# Editing a nanobody against a bacterial endonuclease/exonuclease/phosphatase domain

The target is a bacterial endonuclease/exonuclease/phosphatase domain-containing protein.

Target sequence: MWVGDFNVAPEPIDVHDPKRLRNHVDFHPGARAALEQIREWGFEDVFRLHHPDEPEQYTFWDYRVRDAVRRRLGWRVDHIWATEPLARKSTGAWIDVEARLTERPSDHTFLVAEFAL

Starting nanobody, numbered sequentially along the chain: QVQLVESGGGLVQPGGSLRLSCAASGFTLDDYFLYWVRQAPGKGPEWLSHMNAYVGTTKYTDSVKGRFTISRDNAKNTLYLQMNSLKPDDTAVYYCVARLFRYLGRLYWGQGTQVTVSS

Here is the predicted structure of the unmutated complex.
């Protein structure tokens, strides 16, 4: 299992403006291609098992952007990747947006996955 | 070859019920993530419900929770969506979708079945 801030939004659905951001370091074609090579070793994106095509699902909103969370100006750069034997046991996954809306200092929020072990 | 075929759509009055079926062939349901998705005219797809068929867990979007029930019959290799208390806003083409782990998360879509909720 590989988890944490990968600093890469893998797909256009994972950023708020994929055309404008196409050369941003966290969405650059080279970084995405490198990440895809690792995924092809046999990882599943556990969040996307439960939310396959749901837009505006982000783990990071820049604190310097006014009202970024409300304006949906975010990125999905935190991931939980599991190989098939573990991924098939996932019972749920979600992003805790409420944690980002508290007085916490982080510009990221929590990504949670559940498994039936 | 993987194939999914939906059936059971039709015209129903508000407050009515329908049960959609999705017959699967070329694979068995028990090792996949299985989904129901609808697309209303002029709208993007809405992912309503899914089942992790391996562990048996189910999830629903808020708009259908309590009204719709996803289930399966492994002997018939068929996924179901029981739809109760139907509203005009439920009018859409309904698709079943399977996620096959062996293909690195590839999605296989059925052809869709029309549901129309109207007086």
């Amino acid at each position: 299992m590989w988890v944490g801030d990968f600093n890469v939004a893998p797909e256009p659905i994972d950023v708020h403006d994929p055309k404008r951001l196409r050369n941003h370091v966290d969405f650059h074609p080279g970084a995405r291609a490198a990440l895809e090579q690792i995924r092809e070793w046999g990882f599943e994106d556990v969040f996307r098992l439960h939310h396959p095509d749901e837009p505006e699902q982000y783990t990071f909103w820049d604190y310097r952007v006014r009202d970024a969370v409300r304006r949906r100006l975010g990125w999905r750069v935190d991931h939980i990747w599991a190989t098939e034997p573990l991924a098939r046991k996932s019972t749920g996954a979600w992003i805790d947006v409420e944690a980002r809306l508290t007085e916490r200092p982080s510009d990221h929020t929590f990504l949670v996955a559940e498994f039936a072990l | 070859q993987v194939q999914l075929v939906e059936s059971g759509g039709g015209l129903v009055q508000p407050g009515g019920s329908l049960r959609l079926s999705c017959a699967a062939s070329g694979f068995t349901l028990d090792d996949y993530f299985l989904y129901w998705v609808r697309q209303a005219p002029g709208k993007g797809p809405e992912w309503l419900s899914h089942m992790n068929a391996y562990v048996g867990t189910t999830k629903y979007t808020d708009s259908v929770k309590g009204r719709f029930t996803i289930s399966r019959d492994n002997a018939k290799n068929t996924l179901y969506l029981q739809m109760n208390s139907l509203k005009p806003d439920d009018t859409a083409v309904y698709y079943c979708v399977a996620r096959l782990f062996r293909y690195l998360g590839r999605l296989y879509w059925g052809q869709g079945t029309q549901v129309t909720v109207s007086s």

All structures and binding changes described here are computer predictions, not laboratory measurements.

## CDR1 and CDR3 around target E44 and L49

The first variant edits the binder with D31->N, R99->E and G105->V, and predicted binding is much weaker. Originally, D31 in CDR1 forms a salt bridge with target R88. In CDR3, R99 forms one with target E44 and leans against target L49, while the G105 backbone hydrogen-bonds to that same glutamate. The variant cannot be placed reliably, but losing both charge pairs and facing one acid with another are plausible costs.

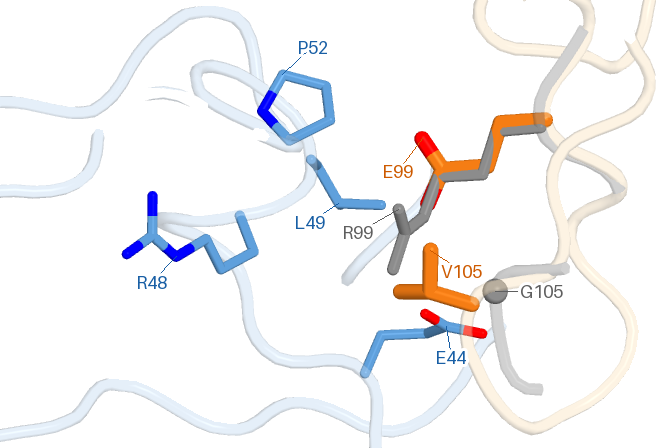
Binder edits R99->E and G105->V overlaid on the earlier pose near target E44 and L49, with old side chains gray, new ones orange and target residues blue. These views use one predicted model apiece and draw its polar contacts as dashes; the discussion ignores those that don't recur across predictions.

Combining Y35->E, L104->I and G105->P is predicted to be severely damaging. Binder Y35 normally hydrogen-bonds to the backbone of target L49 and rests against target P52, while binder L104 meets target E40. No trustworthy pose emerges. Glutamate lacks tyrosine's ring and proline has no backbone NH to donate, so either could contribute.

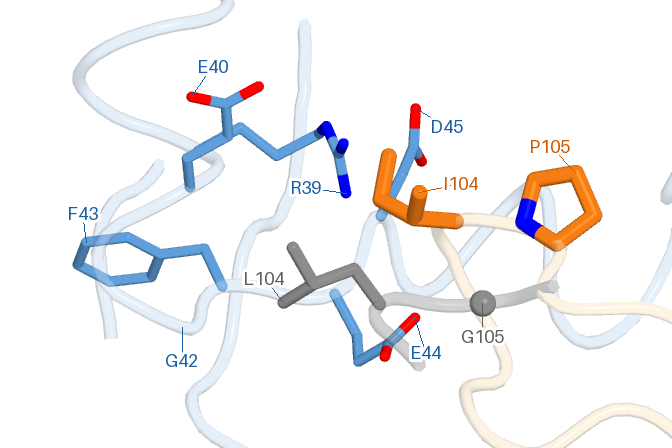
Binder edits L104->I and G105->P overlaid on the earlier pose near target E40 and E44.

With F33->I and Y35->F in CDR1, predicted binding is weaker. Binder F33 covers target L49 and H50, whereas isoleucine reaches only L49. The new F35 contacts target H50 and P52 but has no hydroxyl for the backbone hydrogen bond. Binder Y54 and F101 also lose some packing, and gains elsewhere, including a salt bridge from binder K59 to target E114, apparently do not compensate.

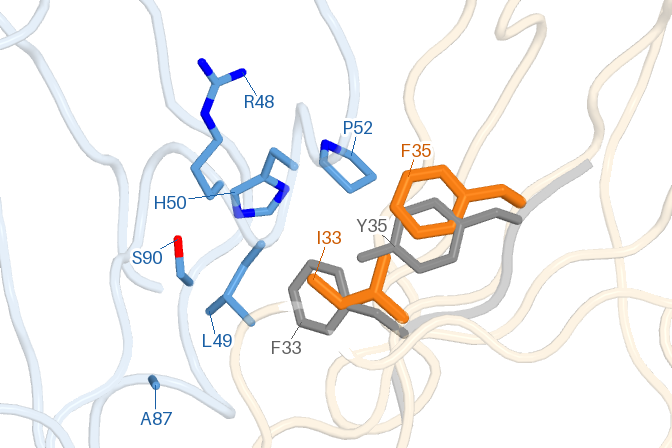
Binder edits F33->I and Y35->F beside target L49, H50 and P52.

The next variant carries F33->Y, Y54->S and G105->S, a set predicted to be damaging. Binder Y33 keeps the ring contacts and adds hydrogen bonds to the backbone of target A87 and S90, while binder S105 still hydrogen-bonds to target E44. In CDR2, S54 trades the tyrosine's packing against target R88 and K89 for a hydrogen bond to the R88 backbone, and binder V55 now meets K89. Extra hydrogen bonds need not pay off, perhaps because polar groups must first shed water.

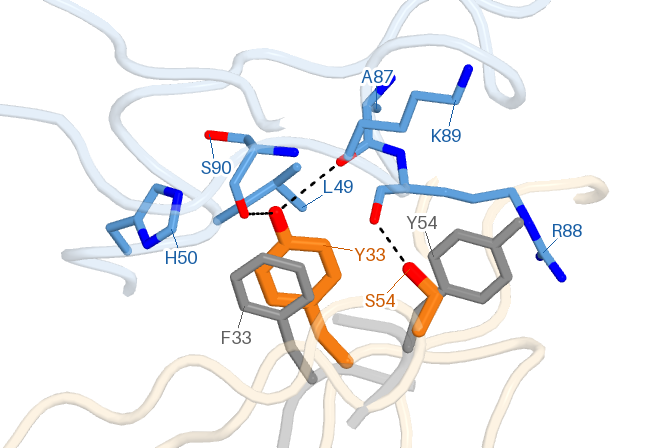
Binder edits F33->Y and Y54->S near target L49, H50, A87 and R88.

Pairing F33->Y with F101->L makes predicted binding far weaker. Binder F101 in CDR3 lies among target E44, L49, E84, A87 and R88, beside the patch that binder F33 covers. Altering both neighbors might upset their fit, but the pose is too uncertain to blame either edit.

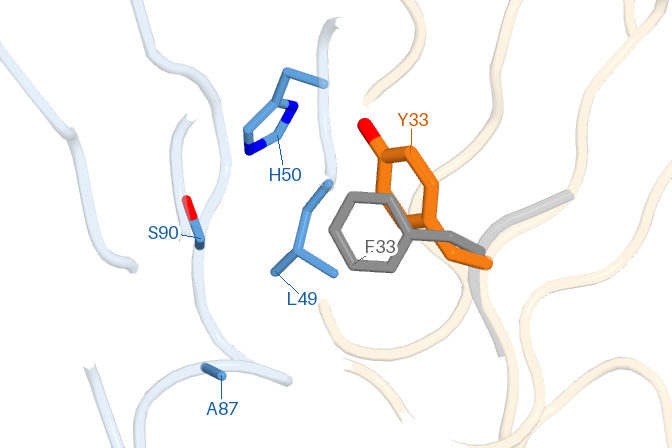
Binder edit F33->Y overlaid on the earlier pose near target L49, H50, A87 and S90.

## CDR2 and the target stretch from R88 to T91

Y54->V together with V55->A is predicted to be highly damaging. Binder Y54 lies against the long side chains of target R88 and K89, at the end of a helix, while V55 only grazes this region. The smaller replacements yield no dependable complex, possibly because they cover too little surface.

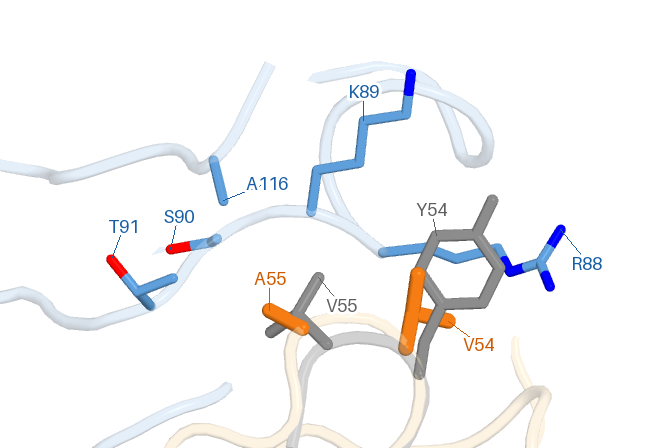
Binder edits Y54->V and V55->A near target R88, K89 and T91.

Predicted binding also falls sharply with N52->D, Y54->F and R99->K. Binder N52 hydrogen-bonds to the backbone of target R88 and S90, and aspartate lacks its donor group. Lysine keeps the charge of binder R99 with less reach, and phenylalanine keeps the ring of Y54 without its hydroxyl. These edits look conservative, yet together they leave the binding position unresolved.

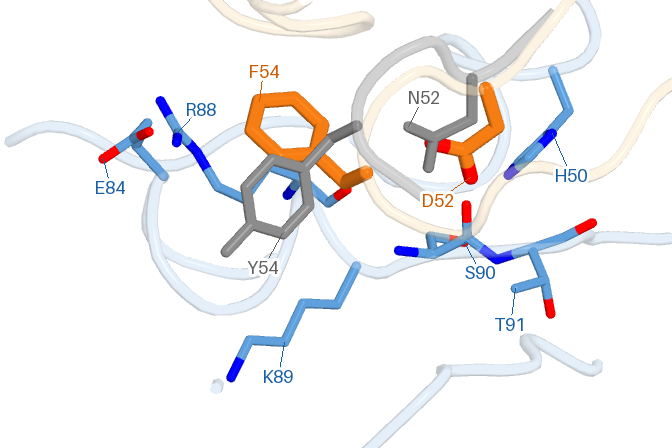
Binder edits N52->D and Y54->F overlaid on the earlier pose near target R88, K89 and S90.

For F33->G with R99->Y, predicted binding is much weaker. Both original binder residues touch target L49. Glycine removes one side chain entirely, and tyrosine cannot reproduce the salt bridge to target E44, which may explain why no credible pose is found.

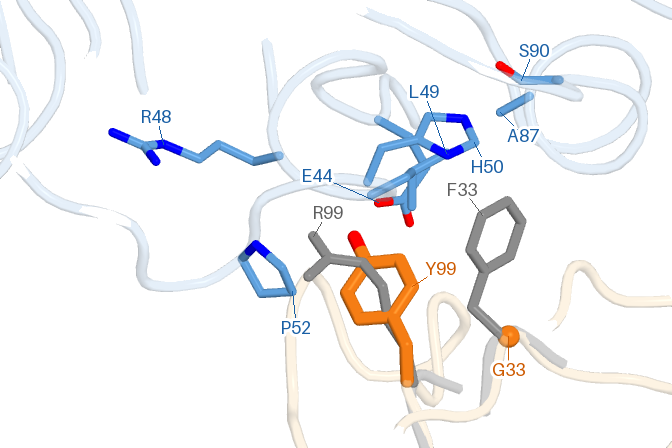
Binder edits F33->G and R99->Y overlaid on the earlier pose near target E44, L49 and H50.

A variant with Y54->K and L107->F is predicted to be very damaging. Lysine would bring a positive charge toward target R88 and K89, while binder L107 in CDR3 has no lasting contact to lose. Repulsion is a reasonable guess, though the uncertain pose cannot confirm it.

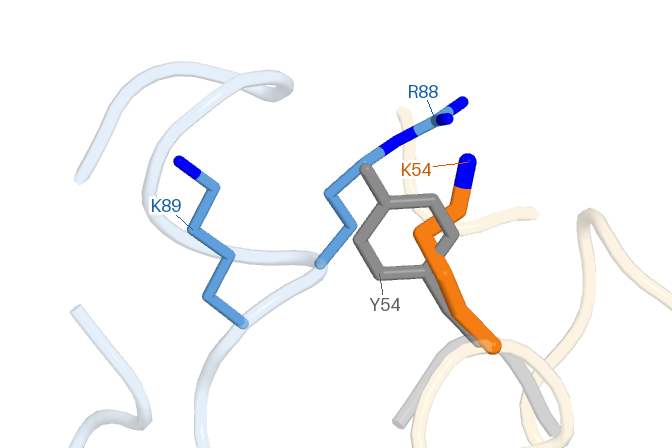
Binder edit Y54->K overlaid on the earlier pose near target R88 and K89.

The CDR2 edits N52->S, T57->S and T58->A greatly weaken predicted binding. Serine may be too short to keep the hydrogen bonds of binder N52. Binder T57, which sits against T91 on a target strand, loses a methyl group, and binder T58 makes no consistent contact. The new contacts cannot be read reliably.

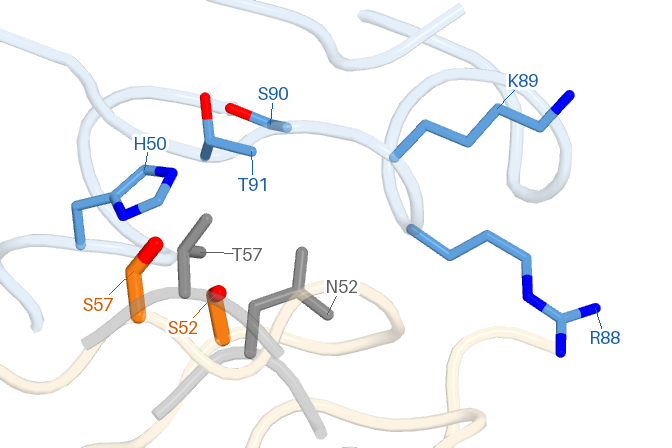
Binder edits N52->S and T57->S near target R88, S90 and T91.

Introducing Y54->R and V55->R leaves predicted binding far weaker. The tyrosine's packing surface gives way to bulky positive groups near target R88 and K89. No convincing pose results, which is consistent with a poor match of shape or charge.

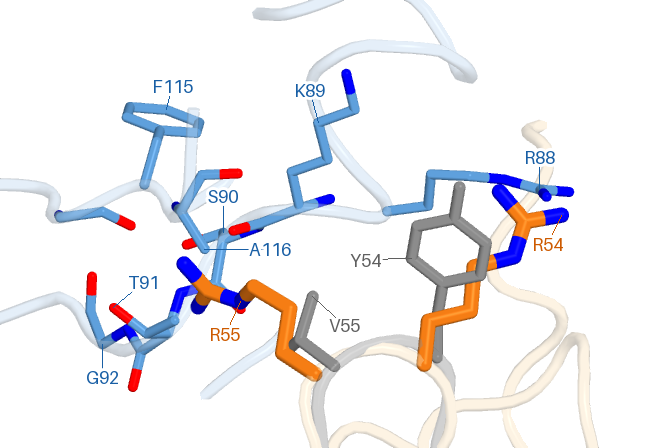
Binder edits Y54->R and V55->R overlaid on the earlier pose near target R88, K89 and E114.

## The patch between target L49 and A87

The combination V55->D, K59->E and F101->W is predicted to be strongly damaging. Binder V55 and K59 only brush the target, both near its T91, whereas F101 is closely surrounded. Tryptophan may be too large for the space between target L49 and A87, but without a reliable pose the added acids remain suspects too.

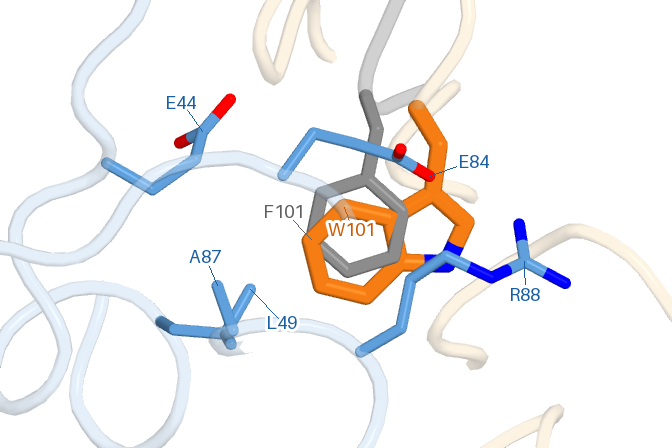
Binder edit F101->W among target E44, L49, E84, A87 and R88.

With Y35->W and F101->R, predicted binding drops steeply. Tryptophan removes the hydroxyl that binder Y35 offers to the target L49 backbone. Arginine might seem to suit target E44 and E84, but it would also face nonpolar L49 and positive R88. The variant's placement remains uncertain.

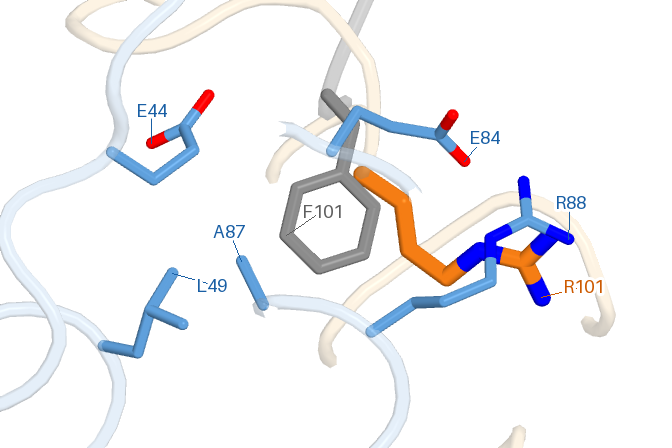
Binder edit F101->R overlaid on the earlier pose near target E44, L49, E84 and R88.

F33->N, N52->T and L104->Q together give much weaker predicted binding. Polar amides replace the binder's hydrophobic contacts with target L49, H50 and E40, and threonine shortens the reach toward the target backbone at R88 and S90. Any of these could account for the lack of a clear pose.

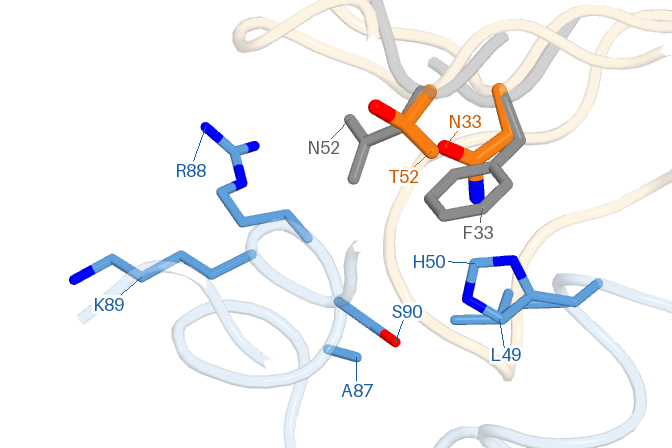
Binder edits F33->N and N52->T overlaid on the earlier pose near target L49, H50, R88 and S90.

A variant bearing F33->T, N52->T and Y54->S is likewise predicted to be severely damaging. Small polar side chains replace the rings covering target L49, H50, R88 and K89, along with the hydrogen-bonding asparagine. No reliable complex is predicted, perhaps because too little complementary surface remains.

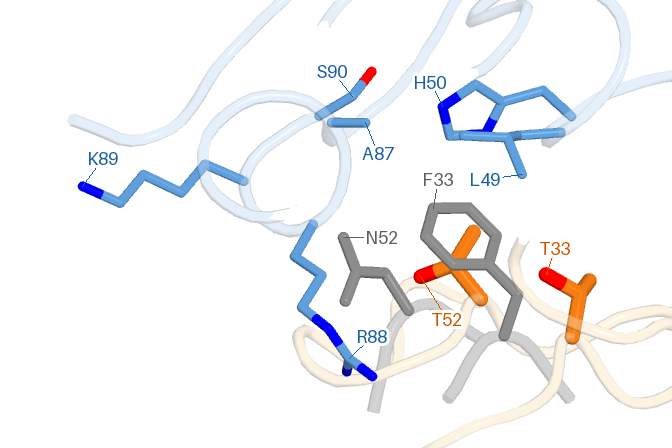
Binder edits F33->T and N52->T near target L49, H50, R88 and S90.

## CDR3 and the rim of the interface

Y35->F, Y54->A and L104->F weaken predicted binding. Binder F35 still meets target P52 but loses the backbone hydrogen bond, A54 hardly reaches target R88, and F104 contacts target R39 instead of E40. The link from binder G105 to target E44 also disappears. The salt bridge from binder K59 to target E114 returns, and again seems insufficient to offset the losses.

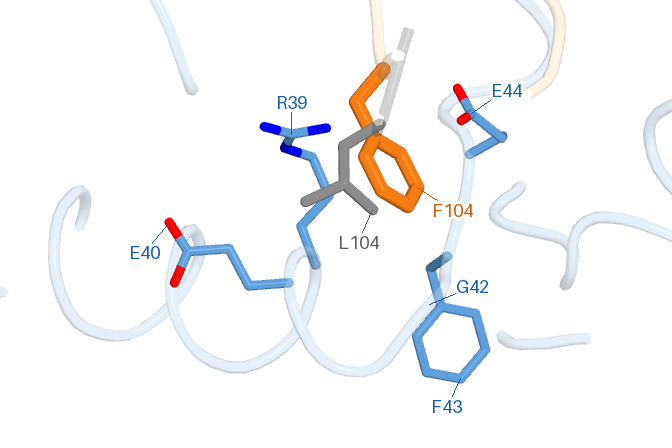
Binder edit L104->F near target R39, E40 and E44.

With T57->A and L107->R, predicted binding is stronger. Binder A57 still sits against target T91, so threonine's extra atoms seem dispensable there. R107 turns an idle position into a salt bridge with D53 in a target loop. That charge pair is the likeliest source of the gain, although the edits are not tested separately and the hydrogen bond from binder G105 to target E44 is lost. Both edits are carried forward in the best design so far.

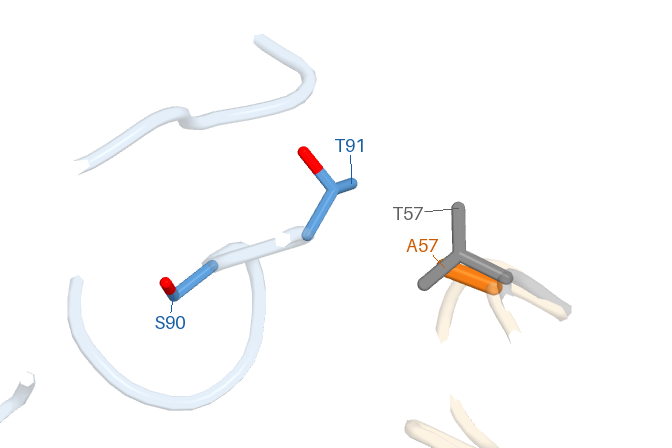
Binder edit T57->A beside target S90 and T91.

Adding F33->Y, N52->R and R99->K to that design is predicted to be highly damaging. Arginine may crowd the spot where binder N52 meets the target backbone, close to the ring at binder position 33, and lysine may pair less well with target E44. The pose is too doubtful to separate these effects.

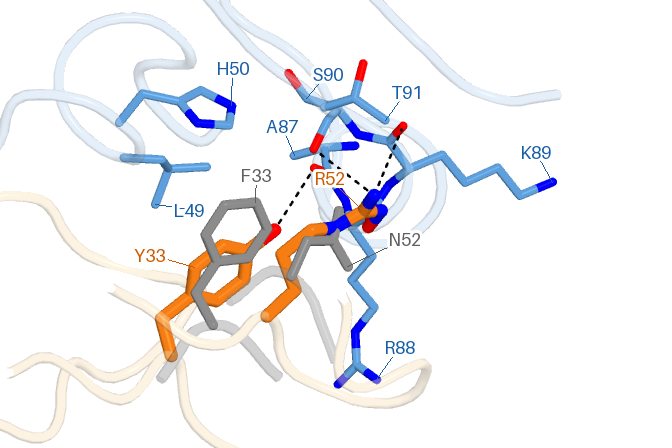
Binder edits F33->Y and N52->R near target L49, H50, R88 and S90.

The CDR3 edits L100->G, F101->L and Y103->Q are predicted to be advantageous relative to the best design so far. Binder L101 touches the same target residues as the phenylalanine. Positions 100 and 103 had no persistent contacts; now G100 skims target E44 and Q103 stays clear. The unedited binder R102 gains packing and a salt bridge with target E84, while binder D31 loses its bridge to target R88 and binder V55 loses contact with target A116.

Glycine may let the loop settle differently, but no single edit can take the credit. F101->L also appeared in a much poorer variant alongside F33->Y, so its value may depend on its surroundings. All three edits are kept.

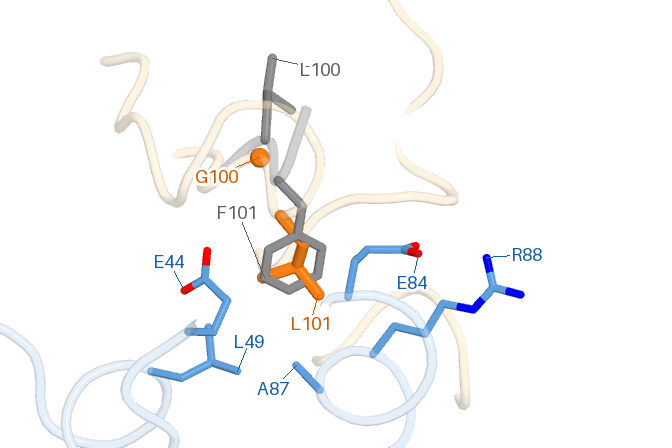
Binder edits L100->G and F101->L near target E44, L49, E84, A87 and R88.

## The resulting complex

The best design overall carries T57->A, L100->G, F101->L, Y103->Q and L107->R. Its predicted binding is much stronger than that of the starting nanobody, with moderate confidence in the modelled interface.

Final sequence: QVQLVESGGGLVQPGGSLRLSCAASGFTLDDYFLYWVRQAPGKGPEWLSHMNAYVGATKYTDSVKGRFTISRDNAKNTLYLQMNSLKPDDTAVYYCVARGLRQLGRRYWGQGTQVTVSS

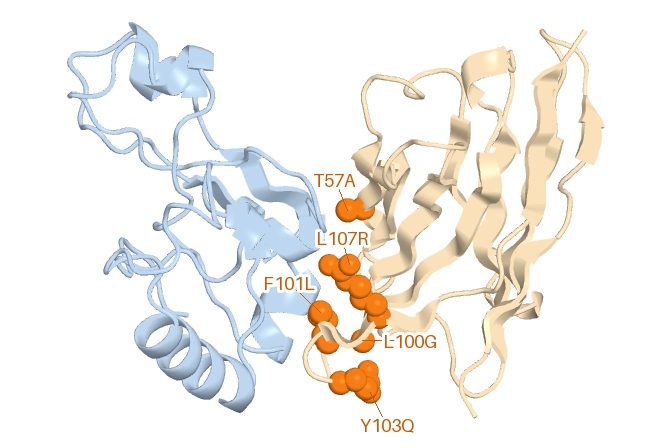
The whole final complex, with the target pale blue, the binder pale orange and side chains that differ from the start as orange spheres.

## What this target wants from a binder

The predictions favor hydrophobic cover over target L49, H50, P52 and A87. The binder supplies it through F33, Y35, framework W47 and a nonpolar residue at 101, which is leucine in the best design. Hydrogen bonds accompany this packing: Y35 to the target L49 backbone, N52 to the target R88 and S90 backbone, the G105 backbone to target E44, and binder H50 to target H50. Binder Y54 covers target R88, and alanine at binder position 57 suffices against target T91.

Around this core, the predictions favor arginines facing the target's acids: binder R99 with E44, R102 with E84 and R107 with D53. They argue against positive charge at binder position 54, bulky or charged replacements at 101, and replacing F33, Y35, N52, Y54 or R99, even with similar residues. Because every variant combines edits, these cautions are patterns rather than isolated effects. The predicted gains come with keeping the core contacts while editing CDR3 positions that initially contribute little.